Nanobody variants against a DksA/TraR zinc finger protein

The target was a zinc finger DksA/TraR C4-type domain-containing protein from the Parcubacteria group: MKKETAQQLKKQLEEKKGKIEKELETIAQKDPKFKGDYDTRYPDFGTHQSPDESALEVSAYESTLSIEYALEIRLQEINTALEKIKKGNYGKCEKCGKPIDEKRLMAMPEAKTCAKCQKIK

The starting nanobody, numbered sequentially along its chain, was: QLQLVESGGGLVQPGGSLRLSCEASGSTSGIVIVAWYRQAPGKQRELVAWILSYGTTNYADSVKGRFTISRDNAKNTVYLQMNSLRPEDTAIYYCAALVRRRGRYVIHWGKGTPVTVSS

The predicted pose of the binder on its target:
Amino acid sequence: MKKETAQQLKKQLEEKKGKIEKELETIAQKDPKFKGDYDTRYPDFGTHQSPDESALEVSAYESTLSIEYALEIRLQEINTALEKIKKGNYGKCEKCGKPIDEKRLMAMPEAKTCAKCQKIK
Amino acid sequence: QLQLVESGGGLVQPGGSLRLSCEASGSTSGIVIVAWYRQAPGKQRELVAWILSYGTTNYADSVKGRFTISRDNAKNTVYLQMNSLRPEDTAIYYCAALVRRRGRYVIHWGKGTPVTVSS
């Protein structure tokens, strides 16, 4: 992979990382007892608790947990890709070892597998 | 009060396209997630796509590559562009907003907009 392409992809990864970190700040509740710790496992239902309102809050809480988990996985994939750039082994498919297509990396710089291996699973 | 109004549904042939709109009005502060759900008759409501405050998106596997969620913050509107529509996409499509206020999460639903994909 050319140095200029790797540097462009590194910049994209860093921008994605910053965006996801901001999203997590927005959707996660901070535990008042732990600064900088984001935890959505204990929703605060507040003082307005009716049976219908409580059911809606539980559904929202479960949706938030799913989204937070997906964002944390994406963040981990981005950090892994950044580490590979630092080591000089970025852009190789983890399943087959062949280069990942540049078009795929431009669309998804955190990709770990080529399009063929992603399909096989 | 937060209100969500969906529009853009209708009858379309397989392979066709529709763009759904979800306009938010009223108390729009605190919205952290806007999502599209759909429900076909006799089936459970399922997530289609979501978009977050800074533009991060996600899609159900069944719609990846065919549907695109986007937002226009100036209009308080979230869109769902649906391309290459199939009969199995037939459903009522609901906009939902997840709102965070004083440490609480509440989901608000629109009334839905029907989409029928039929030859």

All structures and binding outcomes here were predicted by computer, and none was measured.

The first candidate changed I to E at position 107, in the binder's CDR3. The starting design could not be placed reliably on the target, so I107 had no known partners. As I read the prediction, the mutation was a loss for binding, and the starting design remained the parent. Trading a hydrocarbon side chain for a charged one can carry a desolvation cost, but the candidate's placement was also uncertain, so no contact confirmed this.

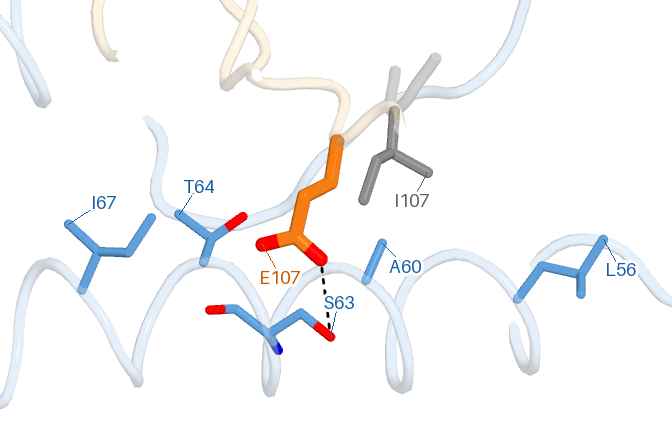
I to E at position 107, with the old side chain in gray, the new one in orange and target residues L56, A60, S63, T64 and I67 in blue. Here and below, any dashes link polar atoms that lie close in one sampled model; the text counts only contacts that most of the models share.

Next came L to V at position 52, a CDR2 residue whose contacts were likewise unknown. With this mutation made, recognition of the target was predicted to deteriorate, and leucine stayed. No dependable pose emerged. Valine is also hydrophobic but is shorter and branches nearer the backbone, so reach or shape may have mattered.

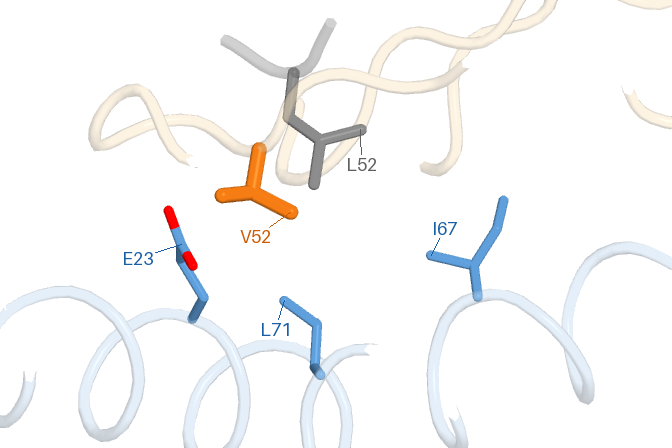
L to V at position 52, shown with target residues E23, L71 and I67.

Another CDR2 candidate changed Y to H at position 54, where the tyrosine had no established partners. In this binder, the mutation reduced predicted binding and was dropped. The complex remained unsettled, leaving only the inference that a smaller, more polar ring was a poor substitute for tyrosine's broad aromatic face.

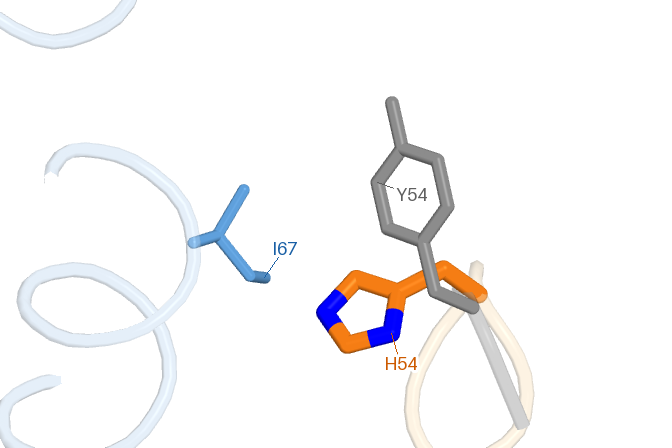
Y to H at position 54, with the parent overlaid on the candidate's pose and target residue I67 drawn.

In CDR3, V to E at position 106 replaced a small branched residue of unknown contacts with an acid. To my eye, this was a non-event for predicted binding, and the parent was retained. The glutamate could not be located against the target with any certainty, so its tolerance went unexplained.

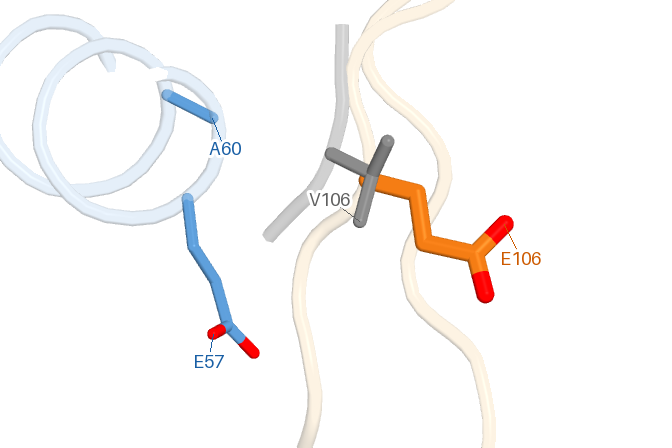
V to E at position 106, shown with target residues E57 and A60.

The mutation G to K at position 103 added a long, positive side chain to CDR3, where the glycine had no assignable partner. Recognition of the target was expected to continue essentially unaltered, and glycine was kept. K103 only grazed the target's P43 and D44. It formed no salt bridge with that aspartate, and such light contact probably contributed little.

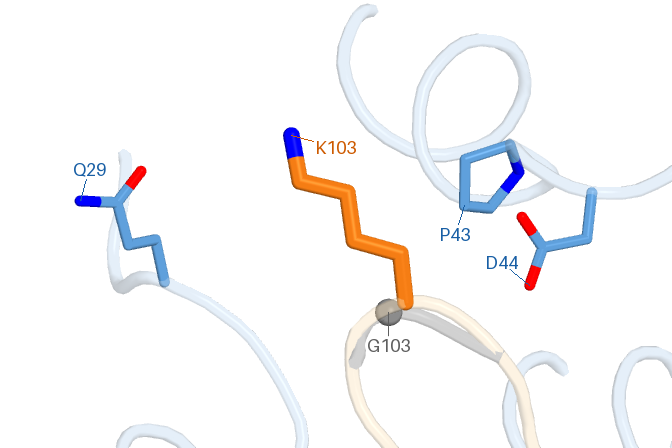
G to K at position 103, shown with target residues Q29, P43 and D44.

The following candidate changed Y to K at position 54, revisiting the CDR2 tyrosine whose surroundings were undefined. In this nanobody, the lysine reduced modelled binding and was not carried forward. There was no trustworthy pose to inspect. Lysine offers length but no flat ring, which again suggested that the shape of tyrosine was useful.

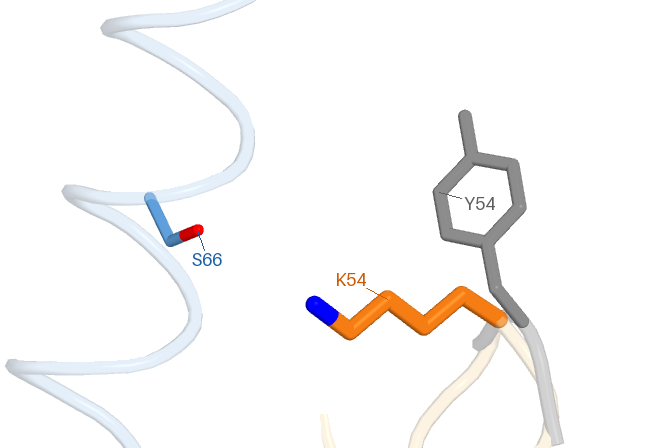
Y to K at position 54, with the parent overlaid on the candidate's pose and target residue S66 drawn.

One candidate combined V to Y at position 32 in CDR1 with V to N at position 106 in CDR3. Neither valine had known contacts. The way I saw it, the pair was a predicted loss for binding, and both valines stayed. Added bulk in CDR1 or added polarity in CDR3 could have been responsible, but the uncertain structure could not separate them.

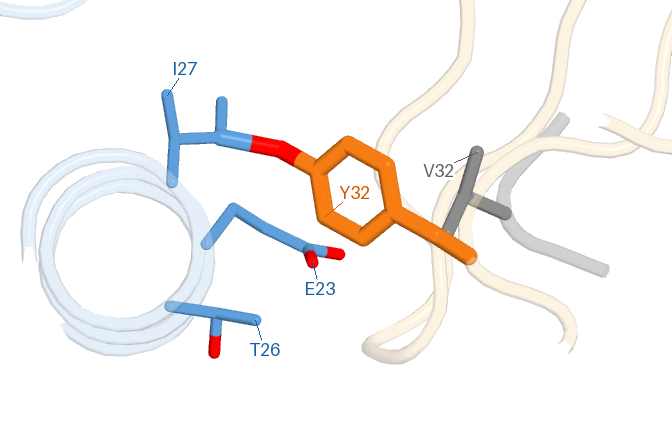
V to Y at position 32, shown with target residues E23, T26 and I27.

With Y to Q at position 54, the CDR2 tyrosine, still without defined partners, gave way to a neutral amide. Once this change was made, computed recognition of the target deteriorated, so the parent stood. The pose was again unreliable. Histidine, lysine and glutamine had all fallen short despite their different chemistry, making loss of the large aromatic side chain the simplest shared explanation.

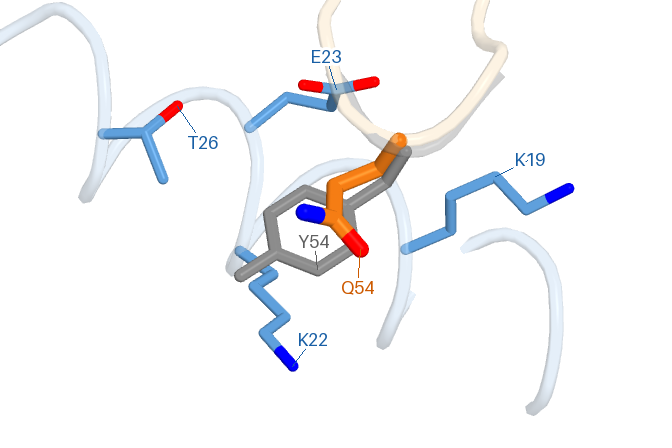
Y to Q at position 54, shown with target residues K19, K22, E23 and T26.

The next candidate paired L to V at position 52 in CDR2 with R to K at position 100 in CDR3, neither original residue having a settled place on the target. Together they reduced predicted binding and were discarded. No new contacts could be assigned. The valine had already been unfavorable alone and might have accounted for the result, leaving the effect of the charge-preserving lysine unknown.

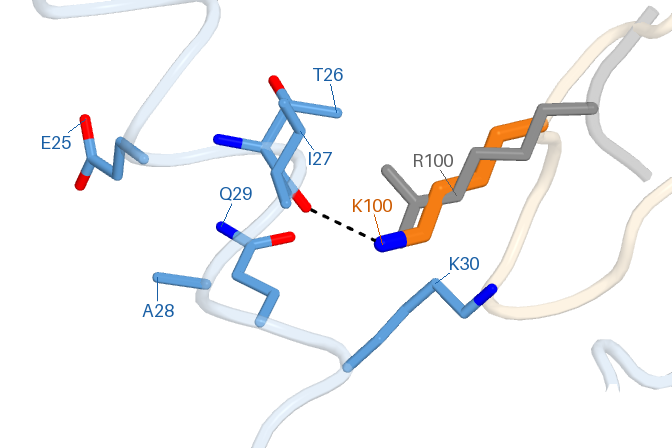
R to K at position 100, shown with the target stretch from E25 to K30.

On its own, R to N at position 100 removed the charge and much of the length of that CDR3 arginine, whose partners remained undetermined. I read the prediction as a non-event for binding, and arginine was retained. Although the structure stayed uncertain, this parent apparently did not depend on a positive charge there.

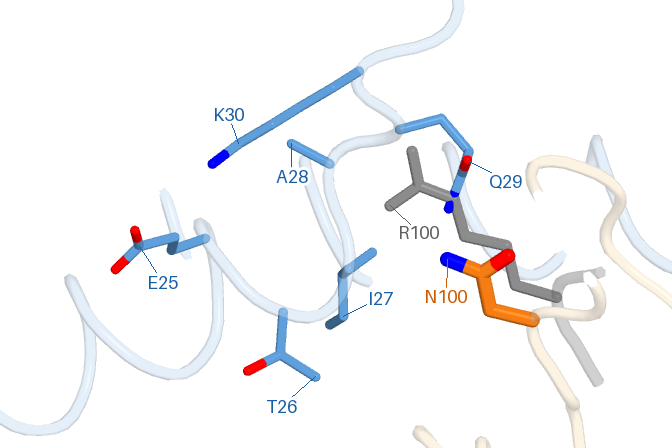
R to N at position 100, shown with target residues E25 through K30.

Elsewhere in CDR3, L to I at position 98 exchanged a leucine of unknown contacts for its isomer. With the mutation in place, recognition of the target was predicted to improve, and this candidate became the parent. The binder now had an interpretable pose, with I98 resting against the target's A60. Branching closer to the backbone may have fitted the small alanine better or steadied the base of the loop.

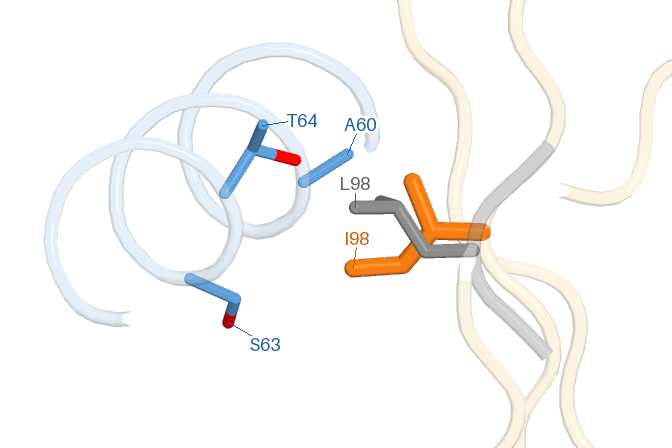
L to I at position 98, shown with target residues A60, S63 and T64.

On the parent carrying I98, a candidate changed I to E at position 107. Here the CDR3 isoleucine lay against the target's L56 and A60. In this binder, the mutation boosted predicted binding and was carried forward. E107 kept the packing against A60, gave up L56 and hydrogen bonded to the target's S59, while the binder's R104 gained contact with the target's D44. Glutamate plausibly suited this spot because its stem could pack while its tip accepted a hydrogen bond. The same mutation had been unfavorable in the starting design, so its benefit seemed to depend on I98.

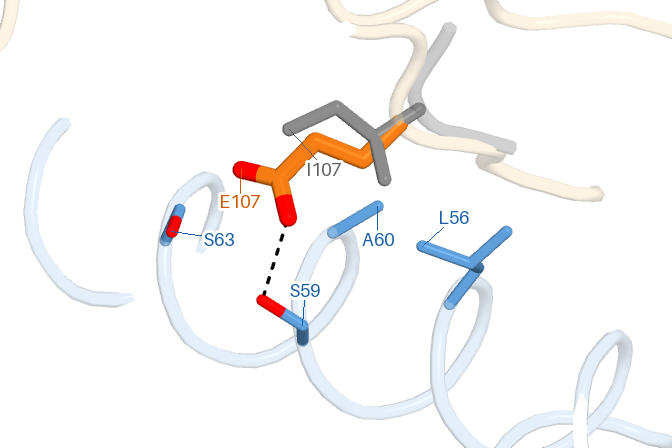
I to E at position 107, shown with target residues L56, S59, A60 and S63.

In CDR1, V to L at position 32 lengthened a side chain that sat against the target's helical residues T26 and I27. By my reading, it made no real difference to computed binding, and valine stayed. L32 packed against T26 but no longer against I27, so the extra carbon appeared to buy no better fit.

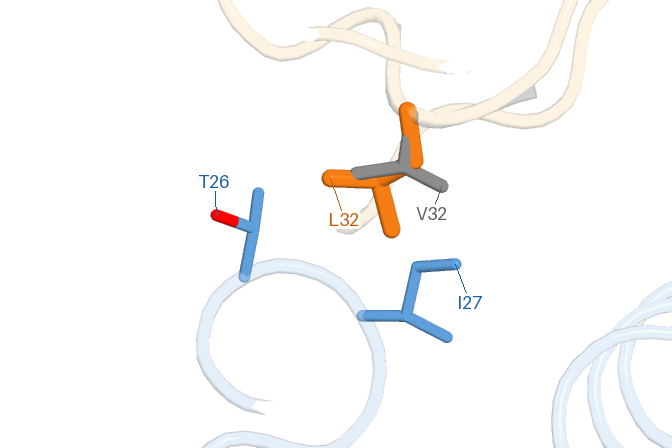
V to L at position 32, shown with target residues T26 and I27.

Two CDR2 mutations then came together, T to R at position 56 and T to V at position 57. The binder's T56 had packed against the target's E23 and hydrogen bonded to it through both backbone and side chain, while the backbone of T57 bonded to the target's R74. With both mutations made, predicted recognition deteriorated sharply, and the parent was kept. The candidate no longer had a credible pose. Arginine might seem a natural partner for glutamate, but it probably could not reproduce threonine's short-range geometry. The valine could also have contributed.

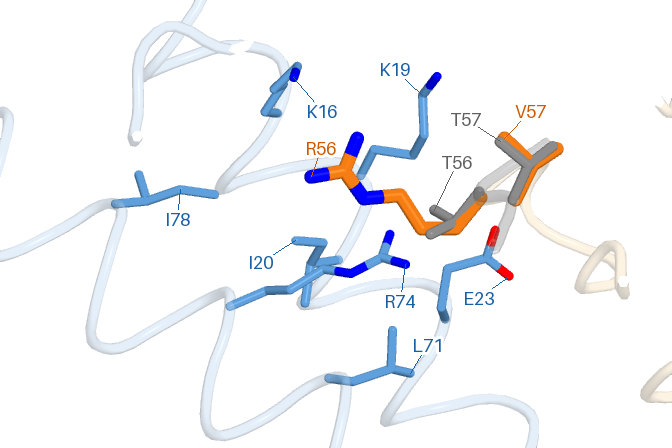
T to R at position 56 and T to V at position 57, overlaid on the parent's pose, with target residues including K19, I20, E23, L71 and R74.

Another candidate joined I to A at position 33 in CDR1 with G to V at position 103 in CDR3. I33 had packed against the target's I27, T64 and I67, whereas G103 only brushed the target's Q29. In this nanobody, the pair boosted modelled binding and gave the new parent. A33 made only faint contact with I67, and V103 had no consistent partner.

Other contacts shifted around them. The binder's I98 gained packing against the target's T64, its R101 formed a salt bridge with E57, and its Y105 hydrogen bonded to the backbone of T26. Meanwhile, the binder's R100 lost its bond to that same backbone, and R104 lost its packing and hydrogen bond with the target's D44. A smaller residue at 33 may have let CDR3 settle differently, or valine may have restricted the loop's flexibility. Neither mutation was tested alone, so neither could take the credit.

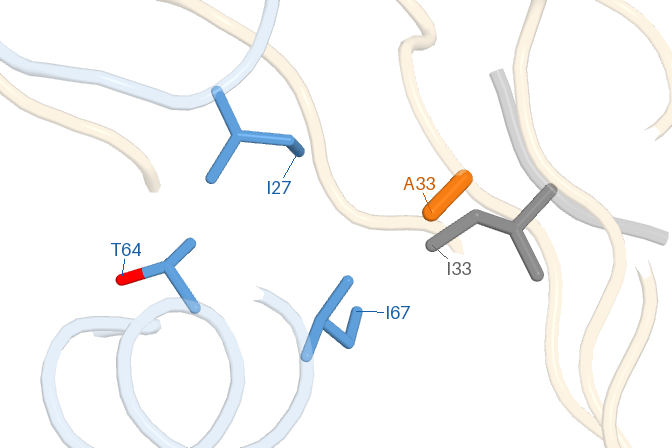
I to A at position 33, shown with target residues I27, T64 and I67.

A further candidate combined T to K at position 56 in CDR2 with R to L at position 104 in CDR3. T56 still held the target's E23 through packing and hydrogen bonds, while R104 merely skimmed the target's D39. As I saw it, the pair was a large predicted loss for binding, and it was rejected. The binder could no longer be positioned reliably. Because R104 had been so lightly engaged, losing the threonine seemed the likelier cause, although this was not isolated.

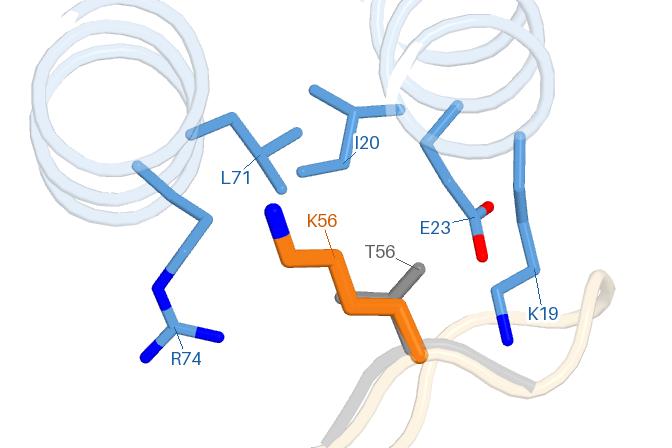
T to K at position 56, overlaid on the parent's pose, with target residues K19, I20, E23, L71 and R74.

The best design overall carried I to A at position 33, L to I at position 98, G to V at position 103 and I to E at position 107. Its predicted binding was far better than that of the starting design, and its interface was modelled with moderate confidence.

Its sequence was: QLQLVESGGGLVQPGGSLRLSCEASGSTSGIVAVAWYRQAPGKQRELVAWILSYGTTNYADSVKGRFTISRDNAKNTVYLQMNSLRPEDTAIYYCAAIVRRRVRYVEHWGKGTPVTVSS

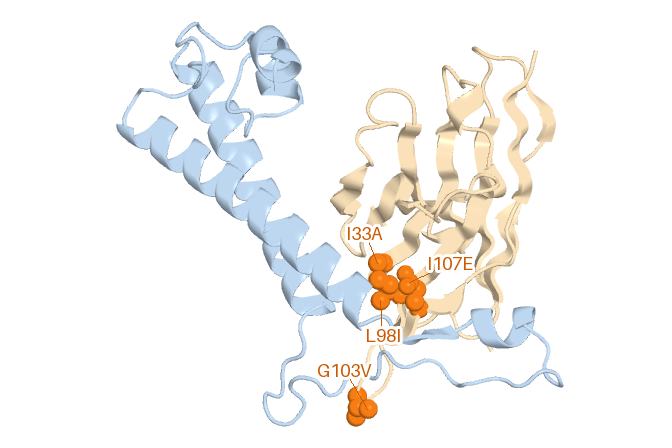
The whole final complex, with the target in pale blue, the binder in pale orange and the side chains that differ from the start as orange spheres.

Taken together, the predictions favored a CDR2 fitted closely around the target's helical E23. The backbone of binder residues S53 through T56 hydrogen bonded to that glutamate, as did the small hydroxyl side chain of T56. Position 54 preferred tyrosine, which lay against the target's K19, K22 and E23, and position 52 preferred leucine, which reached E23, I67 and L71. The binder's W50 added hydrophobic packing against the target's I67 and A70, and in CDR1 its V32 covered I27.

In CDR3, the predictions favored isoleucine at 98, against the target's A60, S63 and T64, and glutamate at 107 once that isoleucine was present. In the final complex, the E107 side chain bonded to the target's S63 rather than S59. The binder's aromatic Y105 packed against I27 and T64, while its positive R101 and hydrophobic V106 both met the target's E57. Backbone hydrogen bonds joined binder residues Y105, E107 and framework W109 to target residues A60, V58 and L56, respectively. Alanine at 33 and valine at 103 were supported only as a pair.

The predictions argued against shortening the binder's L52 to valine, replacing Y54 with histidine, lysine or glutamine, and combining tyrosine at 32 with asparagine at 106. Most of all, they disfavored the paired mutations that put a long, positive side chain in place of T56.